# An antibody Fv against a RING-type E3 ubiquitin transferase

Our target, a RING-type E3 ubiquitin transferase from Halteria grandinella: MDDTSSQGTPAWVQRCSIISKYVKIGEEDVACAICYAAFKDGEDTSTLKCKHQFHPDCVKEWFKKKAICPVCRASARY

Our starting antibody Fv: VH: EVKLLESGGGLVKPGGSLKLSCTASGIFIRQLEMSWVRQIPEKRLEWVASINHDSKLYYPDSVAGRFTISRDNVRNILYLQMSSLRSEDTALYYCARGIFRDYWGQGTLVTVSS VL: DIVMTQAAFSNPVTLGTSASISCRSTKSVEDSDGDEWFYWYLQKPGQSPQLLIYQADVLASGVPNRFSSSGSGTDFTLRISRVEAEDVGVYYCAQDVEKPLTFGGGTKLEIK

Here is the predicted structure of the unmutated complex.
Amino acid sequence: MDDTSSQGTPAWVQRCSIISKYVKIGEEDVACAICYAAFKDGEDTSTLKCKHQFHPDCVKEWFKKKAICPVCRASARY
Amino acid sequence: EVKLLESGGGLVKPGGSLKLSCTASGIFIRQLEMSWVRQIPEKRLEWVASINHDSKLYYPDSVAGRFTISRDNVRNILYLQMSSLRSEDTALYYCARGIFRDYWGQGTLVTVSS
Amino acid sequence: DIVMTQAAFSNPVTLGTSASISCRSTKSVEDSDGDEWFYWYLQKPGQSPQLLIYQADVLASGVPNRFSSSGSGTDFTLRISRVEAEDVGVYYCAQDVEKPLTFGGGTKLEIK
């Protein structure tokens, strides 16, 4: 089932990930493994079933090609 | 911008030890897969170590028990501790990031010779 | 170990024409989920390897679309349309469907 949200995000990405606010826990930065930039406290993140986090725009662009997690190799579709 | 810089190569006698470093900038190497890959001059590439996102360590039989991959997530440095070196270990050693090895440093040369 | 086999040299090509480089593996590079853990790398003279293709047929960032890869399982072909002088180098295939990660021996692209 492939439809597009009002922001151009493919529907399967929305079903396979959860958008939430990033809360920094501890002293170390966590970074998006697609763009490699550290998350800022309070910004939106997209979390996959494998629990790895990315910027929502980064996930959108990455998964146009293949639906695998670039951190752990897990399939993001199923 | 992203930079991976290998260092610590040099001339060493058989049976000796050497510790390679890969200093990363523009990315954080914690929670990423990182690999060491070596190239014997004008020969094929050979994978020698990986540390995955969970910090599990992997080696081929050719170096298992002699090489140890590790990383310092605070200083953002990947290491390869090499011991019991043999002439067959002579190579240019690259570090590479990610599960696809989508960025490679320029390499550091290790020469094992009596 | 999965052995990746390539010819050492391509047939020399004229600039602006197409080139093909083949790679065969002794075992399928497709995992149980149907994903193919197969790669092409280019090493230009004096440079480090650079990723061209991952997941069998996906172009890496910044790689021009005149590069493409086709095939499946154990047989793969990299095609370069409109070969340019900067495409000279050694092309390596690789797999990491299982450890150890293994590379082909490399195919040197030559210009007539």

I'll mark binder residues HC or LC, for heavy or light chain, numbering sequentially along each. None of these binders has been made or tested; structures and binding effects alike are computed.

Let's walk across the site. Target Y36 sits against HC I27, L32 and R97, while HC F28 and R30 meet the loop from target E28 to A31. HC H53, I99 and F100 cover a largely nonpolar patch that includes target W62, I68, P70 and V71. The light chain faces the target's basic K65, K66 and R73.

Each round makes substitutions in the current lead, our best design so far.

## Around target R73 and Y36

We begin with HC H53Y and LC W37D. In this variant, the predicted hold on the target is weaker. The CDR-H2 tyrosine keeps histidine's contacts with target V71 and C72 and adds target H52. In CDR-L1, though, tryptophan lies against target I68 and R73, whereas aspartate only grazes R73. LC D96 also loses its backbone hydrogen bond to that arginine. Those losses may outweigh the gain.

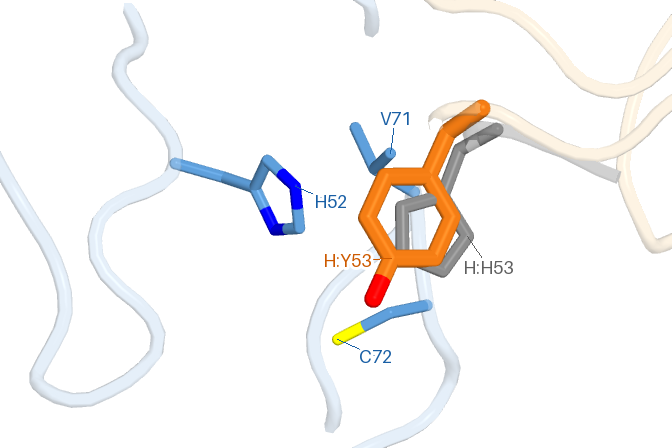
HC H53Y, old side chain gray and new orange, with target H52, V71 and C72 in blue. Throughout, dashed lines are the polar contacts of just the one model drawn; the description keeps to bonds found in a majority of the models.

Carrying HC L32F and LC K99L, the binder is predicted to bind far worse than the current lead. The original CDR-H1 leucine touches target Y36, and the CDR-L3 lysine puts positive charge near target R73. Removing that repulsion sounds helpful, but no reliable bound structure emerges, so contacts can't explain the result.

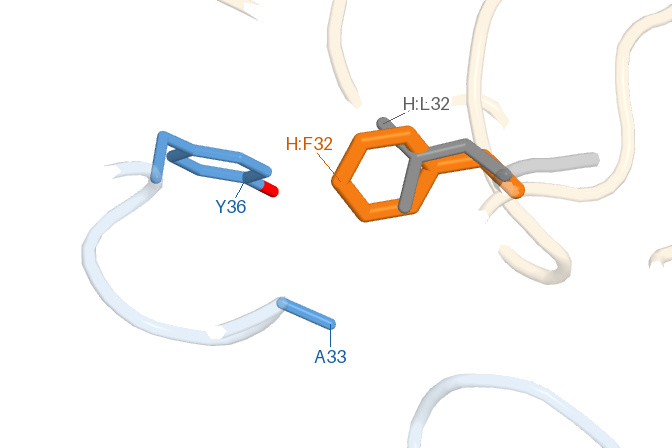
HC L32F beside target A33 and Y36.

Introducing HC G26V with LC W37D is expected to lower binding. Valine in CDR-H1, like glycine, only brushes target Y36. This time the aspartate forms a salt bridge with target R73, but tryptophan's contact with target I68 is gone, and HC R101 brings its positive charge near R73. In this setting, the salt bridge apparently doesn't cover the cost.

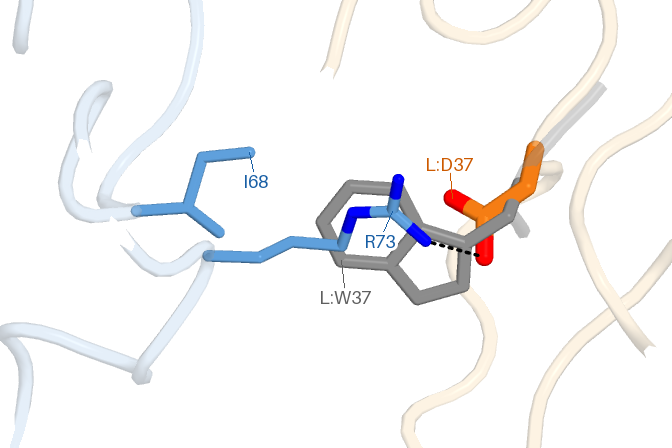
LC W37D with target I68 and R73.

## The target's lysines and nonpolar patch

In the variant with LC W37Y and LC V58W, the modelled hold is far weaker. One substitution shrinks the ring facing target I68 and R73; the other puts a bulky ring in CDR-L2, where valine meets target K65 and K66. Crowding is plausible, but the binder's placement is too uncertain to tell.

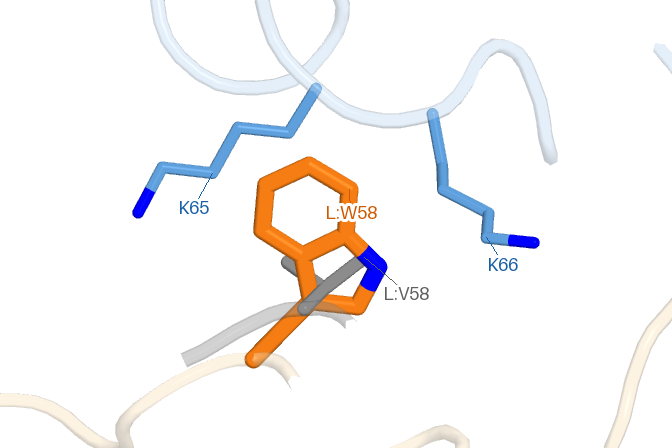
LC V58W with target K65 and K66.

Carrying HC F100K and LC L59T, the binder is predicted to bind far worse. HC F100, in CDR-H3, rests on target W62 and I68, while LC L59, in CDR-L2, hardly reaches target K65. A charged lysine probably suits that greasy surface poorly, although we have no dependable structure and can't separate the two substitutions.

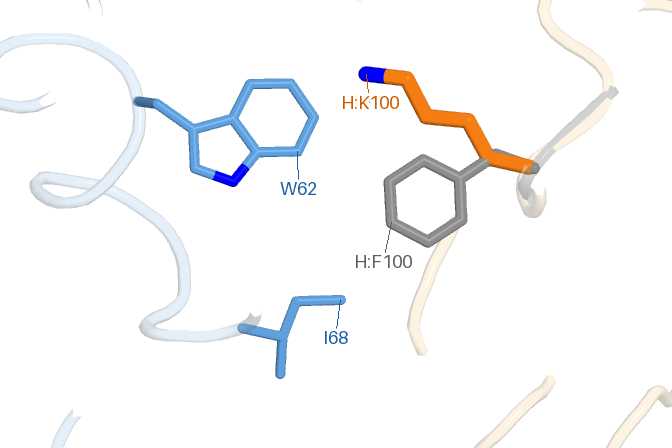
HC F100K, laid onto the earlier design's pose, with target W62 and I68.

Introducing HC I99F and LC V58Y is expected to lower binding sharply. Both swap compact, branched side chains for rings: one in CDR-H3 against target P70 and R73, the other against target K65 and K66. Either spot may lack room, but without a settled pose that remains a guess.

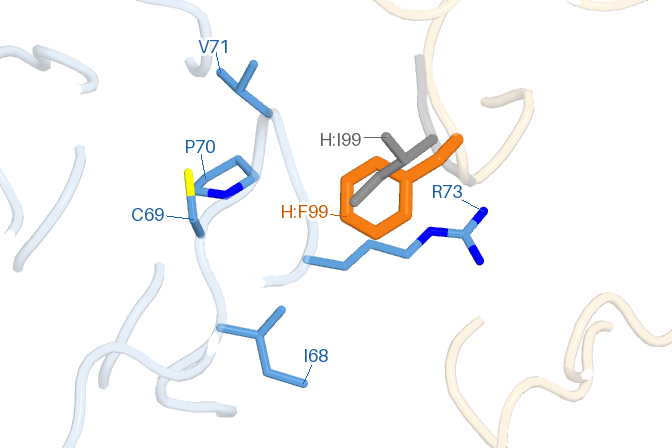
HC I99F among target I68, C69, P70, V71 and R73.

## CDR-H3 and its neighbours

The next round combines HC F28L, R97M and F100I, and the predicted hold is weaker. In CDR-H1, leucine keeps target D29 but lets go of A31. In CDR-H3, methionine touches target Y36 without arginine's hydrogen bond, and isoleucine keeps target W62 but loses I68. HC E33 gains a salt bridge to target R73, and HC I99 a backbone hydrogen bond, seemingly too little to compensate.

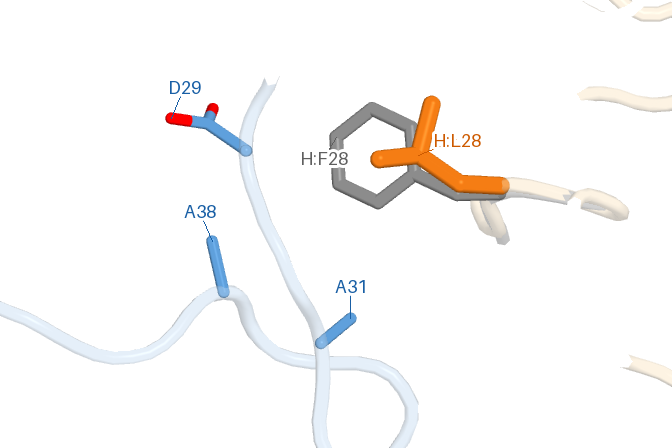
HC F28L with target D29, A31 and A38.

Carrying HC I99L, HC D102T and LC D35L, the binder is computed to bind worse than the current lead. HC L99 retains target P70 but loses R73, suggesting that side-chain branching matters here. Further along CDR-H3, threonine gives up aspartate's faint touch on target Y36. LC L35, in CDR-L1, settles more fully against target I68, without rescuing the combination.

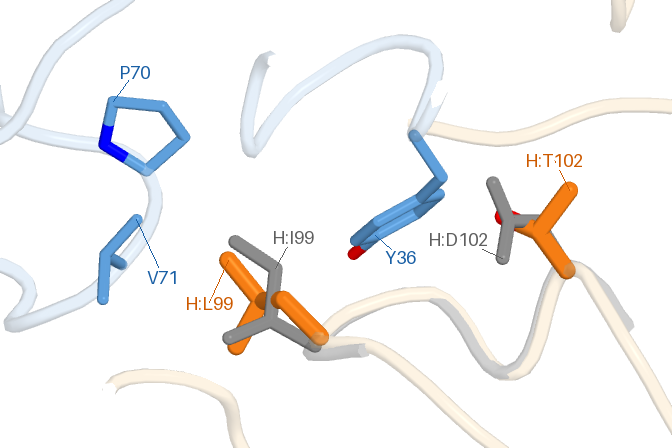
HC I99L and D102T, the old binder laid onto the new pose, with target Y36, P70 and V71.

Introducing HC F100V and LC W37D is predicted to lower binding greatly. This removes the phenylalanine on target W62 and I68 together with the tryptophan on target I68 and R73. Perhaps too little nonpolar cover remains, though there is no trustworthy complex to inspect. Our starting design is still the current lead.

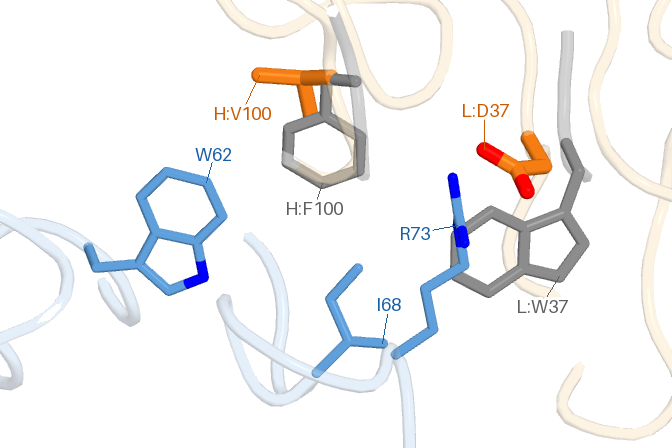
LC W37D and HC F100V with target W62, I68 and R73.

## Target Y36 and the acidic loop

In the variant with HC G26V and R97K, the predicted hold is stronger, and it becomes the current lead. Lysine preserves arginine's packing and hydrogen bond with target Y36. Valine now sits against that ring too, joined by framework residue HC V2, while HC L32 loses its contact. Earlier, the same valine only brushed the tyrosine, so the slimmer lysine may permit a snugger arrangement. Neither substitution is tested alone.

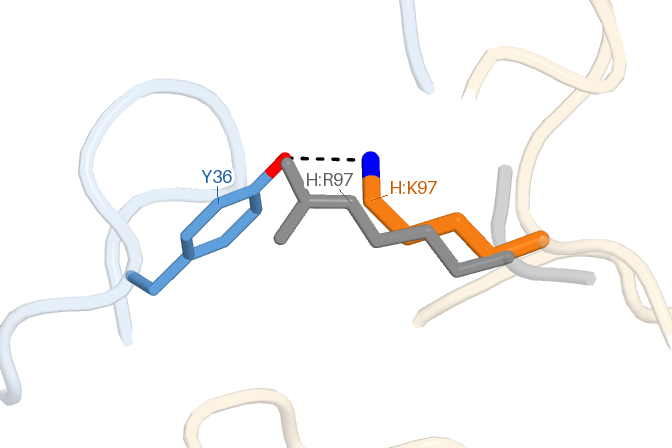
HC R97K beside target Y36.

Carrying HC I27D, L32V and I99M, the binder is predicted to bind far worse than this new lead. In CDR-H1, aspartate abandons isoleucine's packing on target Y36, and valine merely trades a glancing contact with target A33 for one with Y36. Methionine keeps target P70 and R73, adding I68 and a backbone hydrogen bond to R73. I suspect the loss of nonpolar cover on the tyrosine, but we can't isolate it.

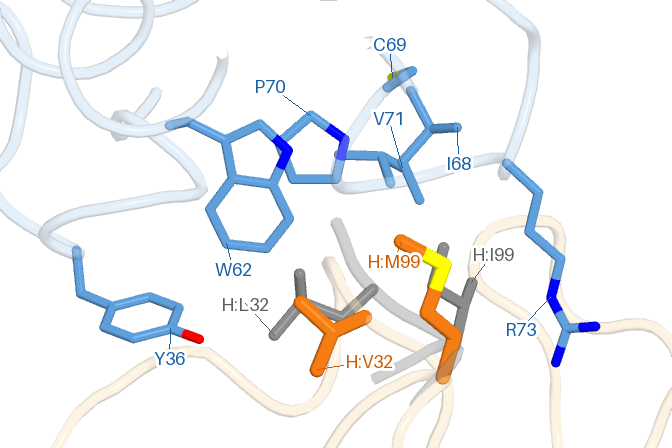
HC I99M and L32V with target Y36, W62, I68, C69, P70, V71 and R73.

Introducing HC R30S and Q31D, both in CDR-H1, is expected to lower binding steeply. Arginine lies along target E28, forms a salt bridge with it and hydrogen-bonds to the backbone of target D29; serine makes no lasting contact. Glutamine's hydrogen bond to the backbone of target A31 also goes, with aspartate just skimming target V71. Shorter side chains and more negative charge likely suit this acidic loop poorly.

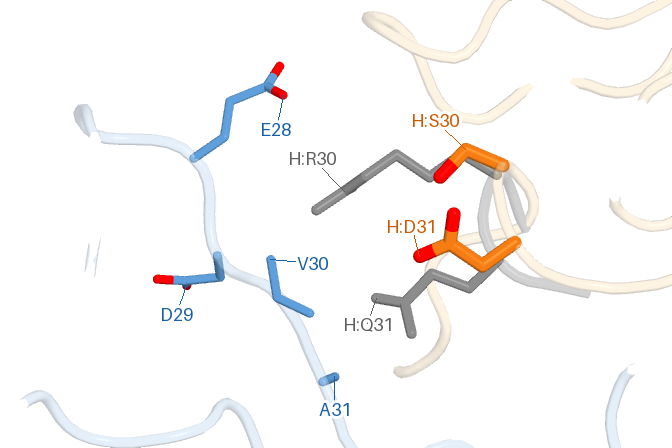
HC Q31D and R30S with target E28, D29, V30 and A31.

## From target V71 across to A33

In the variant with HC H53Y and LC V58F, the modelled hold is weaker. Tyrosine again adds target H52 to V71 and C72, and phenylalanine keeps valine's partners, target K65 and K66. LC D35 even gains a salt bridge to target K66, and LC K99 is no longer near target R73. These contacts don't explain the decline, though every round with a ring at LC 58 has lost ground.

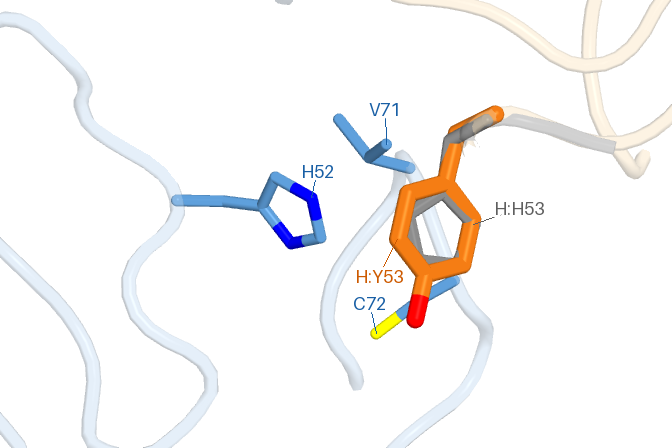
HC H53Y beside target H52, V71 and C72.

Carrying HC E33D, HC H53Y and LC W37D, the binder is predicted to bind better, and all three enter the current lead. HC D33, in CDR-H1, grazes target V71, where glutamate has no stable contact, and tyrosine adds target H52. LC D37 gives up target I68 for a salt bridge with R73. HC F100 now touches that arginine too, and HC R101 replaces LC K99 as its positive neighbour. HC I99 shifts from target P70 to V71, and LC Q55 loses target K66.

Remember that two of these substitutions lose together in our first round. The difference presumably lies in HC E33D, the inherited HC G26V and R97K, or their combination.

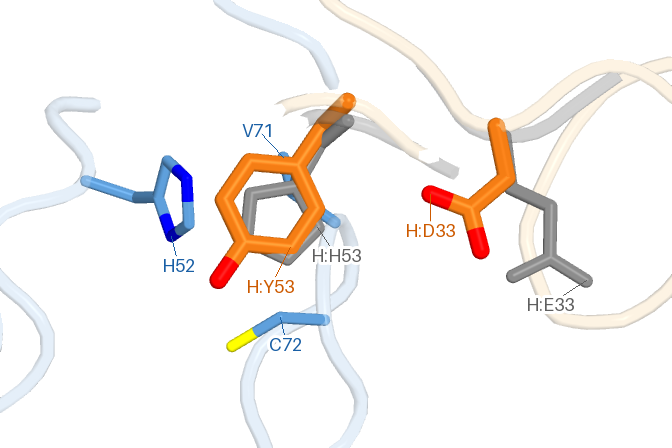
HC H53Y and E33D with target H52, V71 and C72.

Introducing HC L32F and LC D31N is expected to raise binding, and we keep both. Where leucine scarcely reaches target A33, phenylalanine rests against both A33 and Y36. HC I99 moves from target V71 to C72. LC 31, in CDR-L1, has no steady contact before or after, so the ring is the more visible explanation, though removing a charge could matter. Its earlier poor showing with LC K99L suggests that any benefit depends on context.

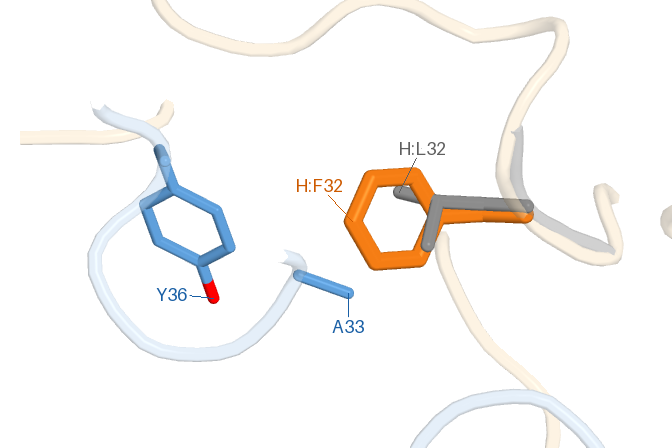
HC L32F with target A33 and Y36.

## The whole interface

That last lead is our best overall, with a confidently modelled interface and predicted binding far better than at the start. It carries HC G26V, L32F, E33D, H53Y and R97K, plus LC D31N and W37D.

The final design: VH: EVKLLESGGGLVKPGGSLKLSCTASVIFIRQFDMSWVRQIPEKRLEWVASINYDSKLYYPDSVAGRFTISRDNVRNILYLQMSSLRSEDTALYYCAKGIFRDYWGQGTLVTVSS VL: DIVMTQAAFSNPVTLGTSASISCRSTKSVENSDGDEDFYWYLQKPGQSPQLLIYQADVLASGVPNRFSSSGSGTDFTLRISRVEAEDVGVYYCAQDVEKPLTFGGGTKLEIK

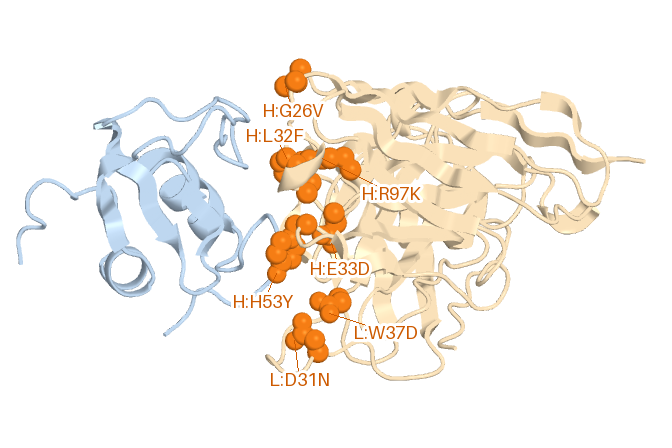
The final complex, target pale blue and binder pale orange, with side chains that differ from the start as orange spheres.

So what does this target want? Around target Y36, the predictions favor nonpolar side chains at HC 2, 26, 27 and 32, and a hydrogen-bond donor at HC 97. Along the acidic loop, they favor HC F28 and the long, polar HC R30 and Q31. On the nonpolar patch, they favor isoleucine at HC 99 and phenylalanine at HC 100. The target's basic residues get acidic partners: LC D37 and D96 for R73, and LC D35 for K66.

They argue against rings at LC 58, acid at HC 27, shortening HC 30 and 31, and replacing HC I99 or F100, though each warning comes from combined substitutions. And HC F32, HC Y53 and LC D37 all appear in both losing and winning rounds, so judge each side chain together with the rest of the interface.